# Mutations in an antibody Fv modeled against a DUF2087 protein

A tyrosine on a loop of the target, a DUF2087 domain-containing protein from Lactobacillales, marks the site addressed by this antibody Fv. In the starting model, light chain (LC) residues surround its ring, while the heavy chain (HC) reaches across neighboring loops, a strand and a helix. All structures and binding effects described here are computed, and none has been checked by experiment.

Target sequence: MDITGSFKDSRLQVILRKQKAKEALFEALIDRFEFGRDYSEKEVNEVLAAVYNDYAILRRYLVDTGRLGRDPYGQHYWRAEKKD

Starting design: VH: EVQLVESGAEVKKPGASVKVSCKASGYTFTNSSMHWVRQAPGQRLEWMGWILSNIGVTKYSQKFQDRVTITRDTSASTAYMELSSLRSEDTAIYYCARFEYEASDSESGKPPELKVYWGQGTLVTVSS VL: QSALTQPASVSGSPGQSITISCTGTSSDIGGGMYVSWFQQHPGKAPKLMLYDDSKRASGVSSRFSGSKSGNTASLTISGLQAEDEADYYCSSGTSSRTVVFGGGTKLTVL

Predicted starting complex, target first:
């Protein structure tokens, strides 16, 4: 899945309903983030807003699936290393 | 099961330093932070600082930033808090706390959740 | 950063509901920062009750609920029980990317 451009709302919502497409989206999305970098929530939002205006849903999915790490207070985000 | 075991109680004189260790045992997930929180006798909790486990970034409370150093040794699964230039008002129980955000697991149906593990506390007494 | 303000004590009878307030500033709670709540019984380490403003930690009774509006976060405990008697602390992230705790509230169950 190519995500180099923005999505329209309707296309993103269809993708989020389908598990396989959703996984492919978030695998591609996380590649926009550098390893070893400390991101603020604002900086995460800026990266995601380039893809979709409702960036909070994207941020939540990346955190919930373990692709982004987050501190308990939302002050620091980082791209998670793969296990193994 | 994750357990945090802190080093033993310490008695120090004013002007000295103390280094408290916090050893983690058991399996732990990524996306964690280690916090240091102290509590003087009969007083409230006071946040001192944290270290992020994945990237090694530290932040300190403004009150303590000139005197506190938080480090870790990942090979020993141990975090350290060192407080220098001790004063009598630094007499307190020092806790380590490990915050772990566990990701969802679609195969098991496990939802994401935050888990927090506390050390047993280390009493540091500063007296002349 | 200013410490978060909590009432020093709150009391209630078994079965009642009580609310503990936690007030900050635009530099913490009022800036949209996430709030956590901790319970501490005498001689014990604190225990996480709520995080992300209103999410219950694993194993925490649904009698505990949280909310946030403006500069104020609230912990509500319904159906008070004797074992709820403890100290309660709120905490928040700050605009300087640190953490601040409230002064704590002693809950007495009469």
């Amino acid at each position: 899945m190519d995500i180099t451009g923005s999505f329209k709302d309707s296309r993103l919502q269809v993708i989020l309903r389908k598990q396989k497409a959703k996984e492919a989206l978030f695998e591609a999305l996380i590649d926009r983030f550098e390893f070893g970098r400390d991101y603020s929530e604002k900086e995460v939002n800026e990266v995601l807003a380039a893809v979709y205006n409702d960036y909070a849903i994207l941020r939540r999915y990346l955190v919930d699936t373990g692709r982004l790490g987050r501190d308990p207070y939302g002050q620091h985000y980082w791209r998670a290393e793969k296990k193994d | 099961e994750v357990q945090l075991v802190e080093s033993g109680a310490e008695v120090k004189k004013p002007g000295a330093s103390v280094k408290v260790s916090c050893k983690a045992s058991g399996y732990t997930f990524t996306n964690s932070s280690m916090h240091w929180v102290r509590q003087a006798p009969g007083q409230r909790l006071e946040w001192m600082g944290w270290i992020l486990s994945n990237i090694g970034v530290t932040k300190y409370s403004q009150k303590f930033q000139d005197r506190v150093t938080i480090t870790r040794d990942t090979s020993a699964s141990t975090a350290y808090m060192e407080l220098s230039s001790l004063r009598s008002e630094d007499t307190a129980i020092y806790y380590c706390a490990r915050f772990e955000y566990e990701a969802s697991d679609s195969e098991s149906g496990k939802p994401p959740e935050l888990k927090v593990y506390w050390g047993q506390g280390t009493l540091v007494t500063v007296s002349s | 950063q200013s410490a978060l303000t909590q009432p020093a004590s709150v009391s209630g009878s078994p079965g009642q509901s009580i609310t503990i307030s936690c007030t900050g500033t635009s530099s913490d709670i009022g800036g949209g920062m996430y709030v956590s709540w901790f319970q501490q019984h005498p001689g014990k380490a604190p225990k996480l009750m709520l995080y992300d403003d209103s999410k219950r930690a694993s194993g925490v009774s649904s009698r505990f609920s949280g909310s946030k509006s403006g500069n104020t976060a609230s912990l509500t405990i319904s159906g008070l029980q004797a074992e709820d008697e403890a100290d309660y602390y709120c905490s928040s992230g700050t605009s300087s990317r640190t953490v601040v705790f409230g002064g704590g509230t002693k809950l007495t169950v009469l």

Numbering is sequential along each chain. Antibody residues carry an HC or LC prefix, and all others belong to the target.

## Trial 1: HC leucine 52 to isoleucine

HC Leu52, in CDR-H2, rests against target Trp78. Isoleucine is predicted to be neutral, so the starting design remains the running best. The isomer keeps Trp78 and adds His76, suggesting that either aliphatic shape suits this aromatic patch.

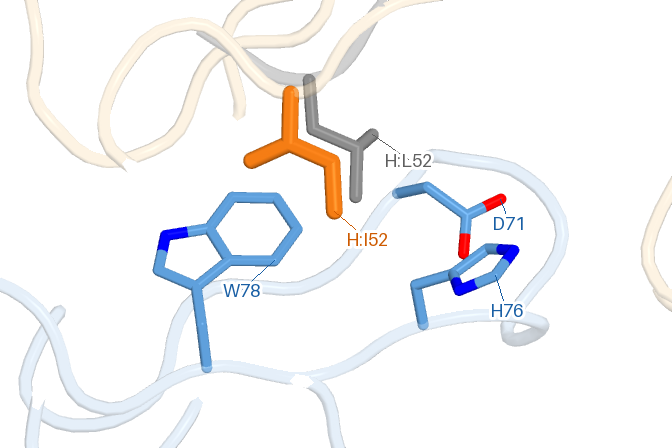
HC leucine 52 to isoleucine, with the old side chain gray, the new one orange, and target Asp71, His76 and Trp78 blue. Throughout, dashed lines are the polar contacts of just the one model drawn; the discussion ignores those that don't recur across predictions.

## Trial 2: LC methionine 33 to serine

LC Met33, in CDR-L1, only grazes Gln75. Serine comes out ahead in the prediction and joins the running best. It hydrogen-bonds to the backbone of Tyr73, so the gain plausibly comes from exchanging a flexible, little-used side chain for a short polar anchor.

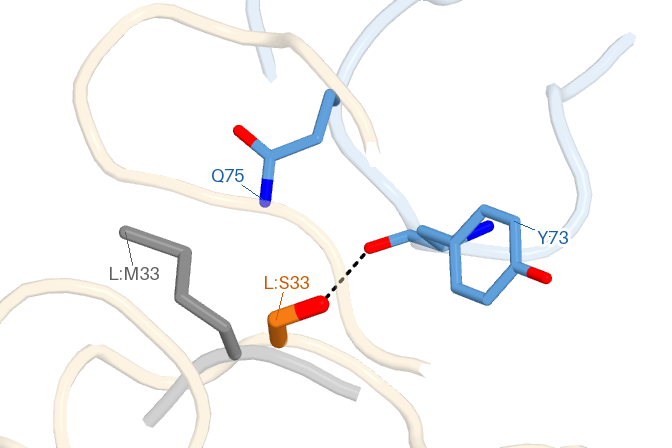
LC methionine 33 to serine, beside target Tyr73 and Gln75.

## Trial 3: LC arginine 97 to glycine

LC Arg97, in CDR-L3, forms a salt bridge with Asp38, lies against Ser40, Gln75 and His76, and hydrogen-bonds to the last two. Glycine scores below the running best. Only the bond from its backbone to His76 survives, which points to the lost side-chain interactions as the cost.

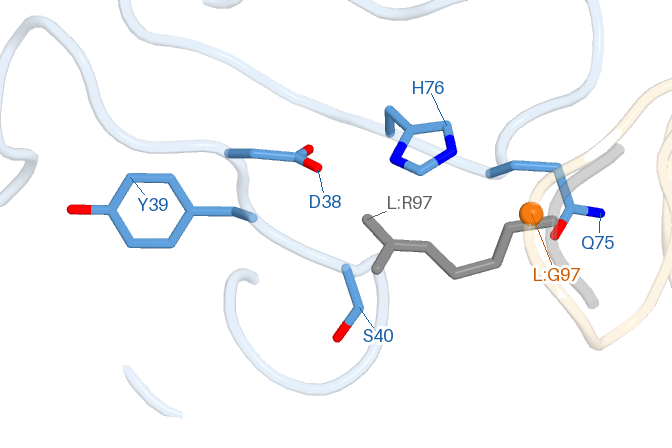
LC arginine 97 to glycine, with target Asp38, Ser40, Gln75 and His76.

## Trial 4: HC serine 104 to histidine and LC arginine 97 to histidine

HC Ser104, in CDR-H3, hydrogen-bonds to the Asp64 backbone, while LC Arg97 pairs with Asp38. The predicted effect of the two histidines is strongly negative. No reliable pose emerges. Histidine is bulkier than serine and lacks arginine's reach and steady charge, so either mutation could be responsible.

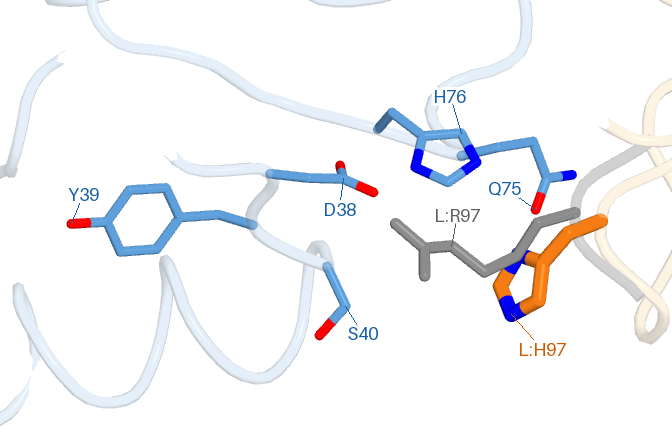
LC arginine 97 to histidine, near target Asp38, Gln75 and His76.

## Trial 5: HC isoleucine 55 to valine

HC Ile55, in CDR-H2, touches Gly36 and Asp38. Valine scores about level with the running best and is not kept. The shorter side chain retains only Gly36, implying that packing against Asp38 here contributes little.

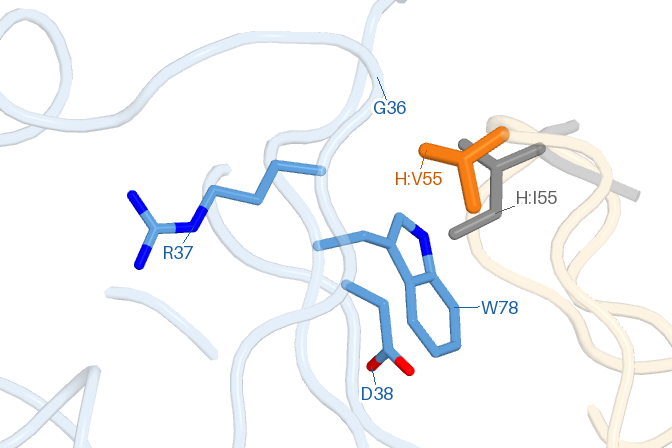
HC isoleucine 55 to valine, with target Gly36, Arg37, Asp38 and Trp78.

## Trial 6: LC tyrosine 34 to threonine

LC Tyr34, in CDR-L1, covers Arg70, Tyr73 and Gly74 and shares a backbone hydrogen bond with Tyr73. Threonine is computed to be unfavorable. It bonds to the Pro72 backbone instead, which apparently cannot make up for the broad surface of the ring.

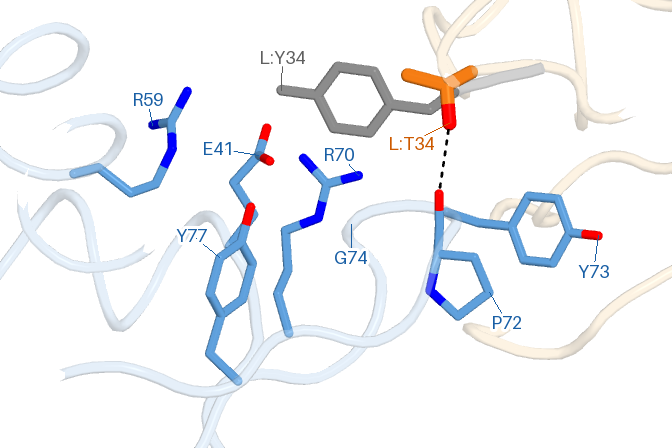
LC tyrosine 34 to threonine, among target Arg70, Pro72, Tyr73 and Gly74.

## Trial 7: HC serine 106 to glutamine and HC proline 112 to lysine

Within CDR-H3, HC Ser106 brushes Gln19 and Glu23, and HC Pro112 sits against Asp64. The double mutant comes out behind in the prediction. HC Lys112 contacts Val63 and Asp64, and HC Gln106 scarcely reaches Glu23. Meanwhile, HC Ala103 leaves Thr65 and HC Ser104 loses its main-chain bond to Asp64. The loop probably shifts, although neither mutation can be singled out.

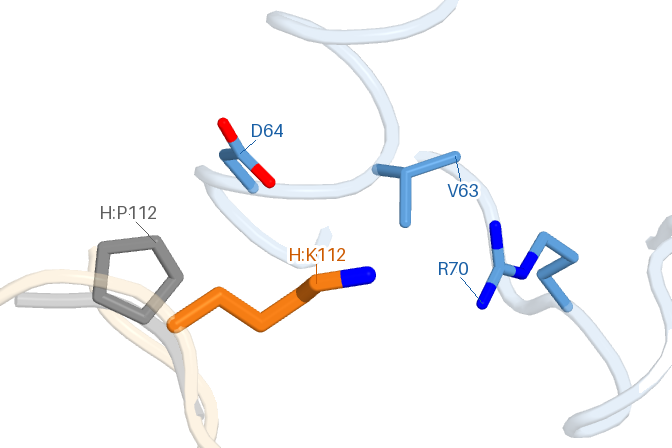
HC proline 112 to lysine, beside target Val63, Asp64 and Arg70.

## Trial 8: LC arginine 97 to glutamate

This mutation reverses the charge of the CDR-L3 residue paired with Asp38. It is predicted to be highly deleterious. Glutamate keeps only packing against His76, and losses extend to the contacts of HC Lys59 with His76 and HC Ala103 with Thr65, and to the main-chain bond of HC Ser104. Repulsion from Asp38 may explain why an acid costs more than glycine.

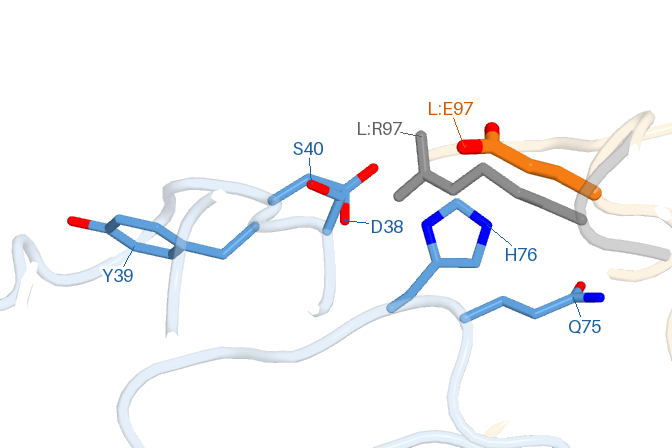
LC arginine 97 to glutamate, with target Asp38, Ser40 and His76.

## Trial 9: HC leucine 52 to isoleucine and HC tyrosine 101 to arginine

HC Leu52 touches Trp78, and HC Tyr101, in CDR-H3, lies against Val63 and Arg70. The pair scores above the running best, and both mutations are carried forward. HC Ile52 contacts His76 and Trp78, while HC Asn54 and HC Ile55 also settle onto Trp78. HC Arg101 sits near Arg70, a like-charge pairing that does not explain a gain. Fuller packing around Trp78 might, but isoleucine alone is neutral in trial 1 and arginine is never tested alone, so the credit stays with the pair.

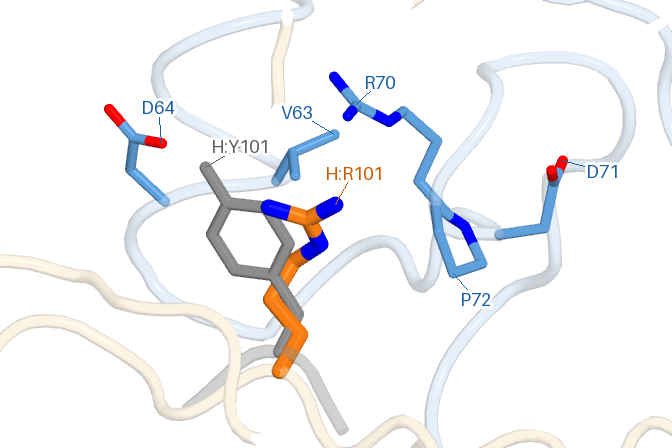
HC tyrosine 101 to arginine, near target Val63, Asp64 and Arg70.

## Trial 10: LC valine 99 to lysine

LC Val99, in CDR-L3, is part of the surface that cradles Tyr73. Lysine scores far below the running best. The complex cannot be placed with confidence, but a long, charged side chain is probably a poor fit beside the enclosed ring.

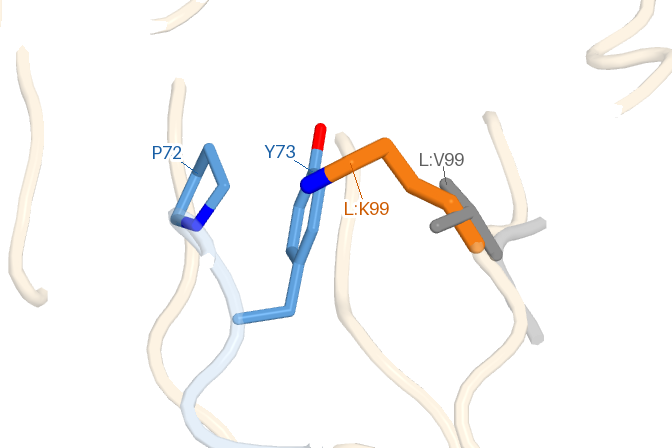
LC valine 99 to lysine, overlaid on the earlier design's pose, with target Pro72 and Tyr73.

## Trial 11: HC serine 106 to glycine

In the running best, HC Ser106 now rests against Gln19 on a target helix. Glycine is computed to be very unfavorable. It makes only glancing contact with Gln19, Lys22 and Thr65. That modest change hardly accounts for so large an effect, and added flexibility in CDR-H3 may contribute.

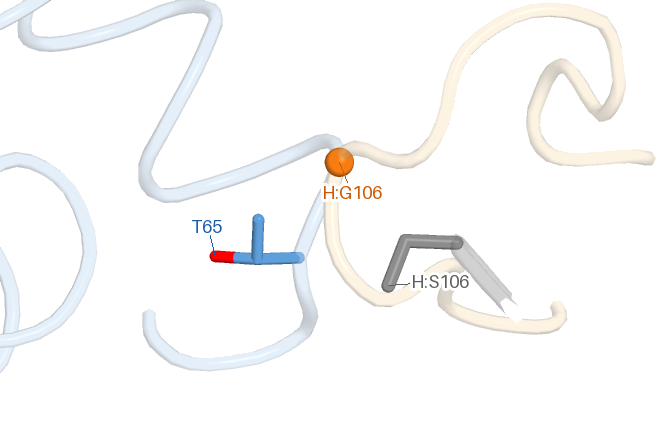
HC serine 106 to glycine, with the earlier antibody overlaid on the new pose near target Thr65.

## Trial 12: LC serine 36 to threonine

LC Ser36, in CDR-L1, also borders Tyr73. The predicted effect of threonine is positive, and it enters the running best. The contact persists, and HC Trp50 now reaches Tyr73 too. The extra methyl group may tighten the fit around the ring.

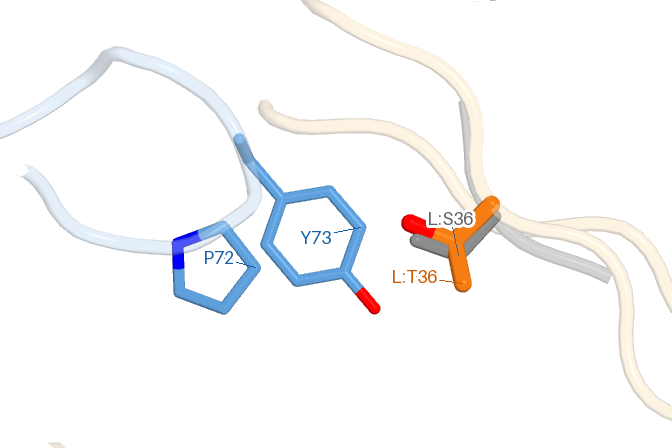
LC serine 36 to threonine, beside target Pro72 and Tyr73.

## Trial 13: HC asparagine 31 to serine

HC Asn31, in CDR-H1, meets a target strand, touching Gly69 and hydrogen-bonding to the Arg70 backbone. Serine is predicted to be deleterious. It merely skims Gly69, Trp78 and Ala80, and seems too short to preserve the bond.

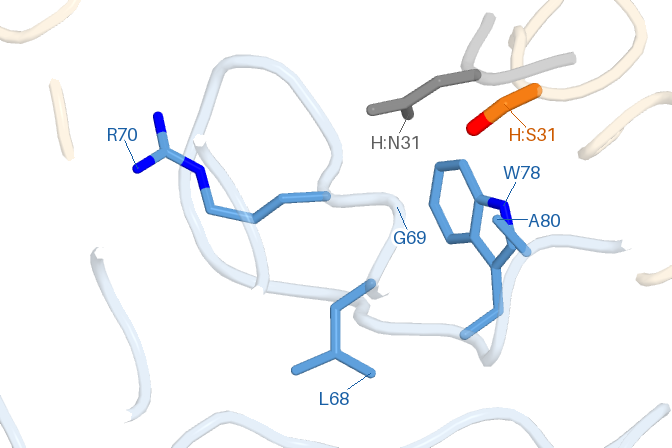
HC asparagine 31 to serine, with target Gly69, Arg70, Trp78 and Ala80.

## Trial 14: HC serine 32 to aspartate

HC Ser32, in CDR-H1, has only marginal contact with Trp78. Aspartate comes out far behind in the prediction. It finds no stable partner, and the antibody adopts a different pose. The original contact does not explain this, though a charge may be hard to accommodate here.

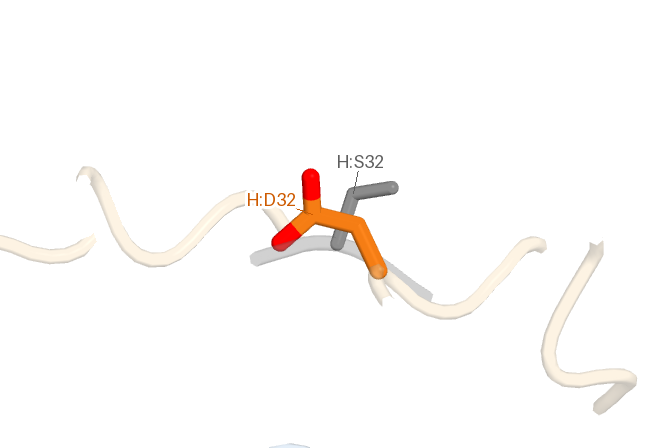
HC serine 32 to aspartate, with the earlier antibody overlaid on the new pose.

## Trial 15: HC serine 104 to lysine and LC valine 99 to threonine

HC Ser104 bonds to the Asp64 backbone through both its main chain and its hydroxyl, and LC Val99 touches Tyr73. Together, the mutations score below the running best. HC Lys104 keeps only the main-chain bond and approaches the like-charged Lys22, while LC Thr99 still meets Tyr73. HC Trp50, HC Ile52 and HC Asn54 lose Tyr73, His76 and Trp78, respectively. Repulsion, the missing hydroxyl or added polarity beside Tyr73 could each play a part.

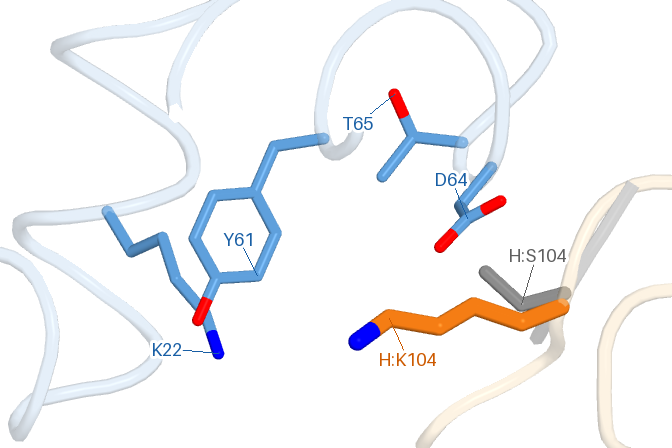
HC serine 104 to lysine, among target Lys22, Tyr61, Asp64 and Thr65.

## Trial 16: LC serine 91 to leucine and LC glycine 93 to phenylalanine

In CDR-L3, LC Ser91 lies against Tyr73 and hydrogen-bonds to it, while LC Gly93 lightly touches Tyr73 and Gln75. The combination is computed to be strongly unfavorable. It yields no dependable pose. Crowding around Tyr73 and loss of the serine hydroxyl are plausible causes that this trial cannot separate.

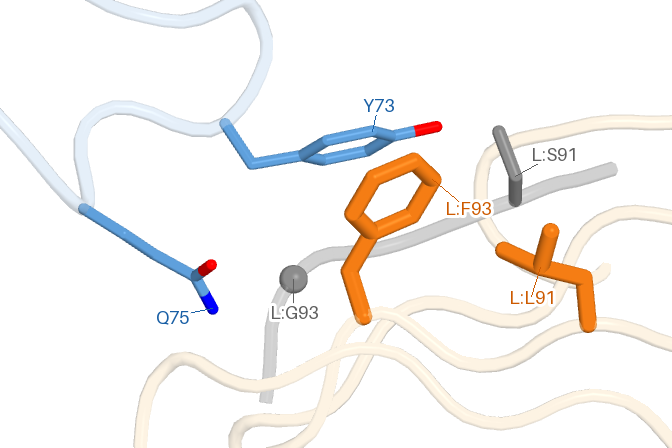
LC serine 91 to leucine and LC glycine 93 to phenylalanine, with target Tyr73 and Gln75.

## The final design

The overall best is the design from trial 12, which combines LC methionine 33 to serine, LC serine 36 to threonine, HC leucine 52 to isoleucine and HC tyrosine 101 to arginine. It comes out far ahead of the start in the prediction, and its interface is modeled with moderate confidence.

Final design: VH: EVQLVESGAEVKKPGASVKVSCKASGYTFTNSSMHWVRQAPGQRLEWMGWIISNIGVTKYSQKFQDRVTITRDTSASTAYMELSSLRSEDTAIYYCARFEREASDSESGKPPELKVYWGQGTLVTVSS VL: QSALTQPASVSGSPGQSITISCTGTSSDIGGGSYVTWFQQHPGKAPKLMLYDDSKRASGVSSRFSGSKSGNTASLTISGLQAEDEADYYCSSGTSSRTVVFGGGTKLTVL

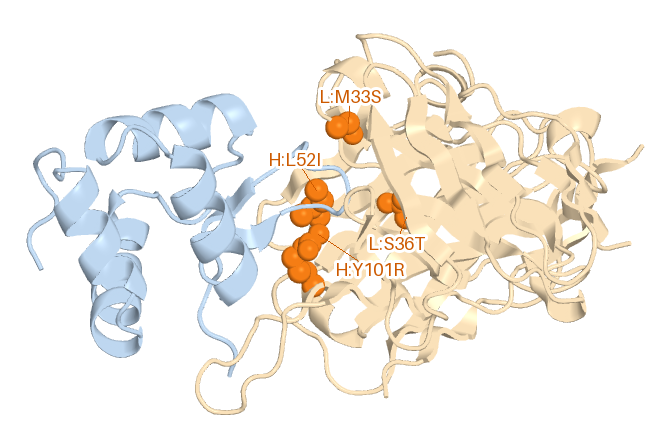
The final complex, with the target pale blue, the antibody pale orange and the side chains that differ from the start as orange spheres.

## What the predictions favor at this site

The predictions favor a close fit around target Tyr73: an aromatic ring at LC 34, small hydroxyl-bearing residues at LC 33, LC 36 and LC 91, and a compact nonpolar residue at LC 99. The evidence for LC 91 rests on its contacts and one double mutant. At LC 97, arginine is preferred to every alternative tried, probably because it links Asp38 with Gln75 and His76.

On the heavy chain, the models favor aliphatic residues at HC 52 and HC 55 near Trp78, with some latitude in shape, and asparagine at HC 31 to reach the Arg70 backbone. They also favor keeping HC Ser106 against Gln19 and, judging from paired mutations only, HC Ser104 and HC Pro112 against Asp64. HC Arg101 has support only alongside HC Ile52.

The predictions argue against charge or much added bulk around Tyr73, acidic residues at LC 97 or HC 32, and shortening LC Tyr34, HC Asn31 or HC Ser106.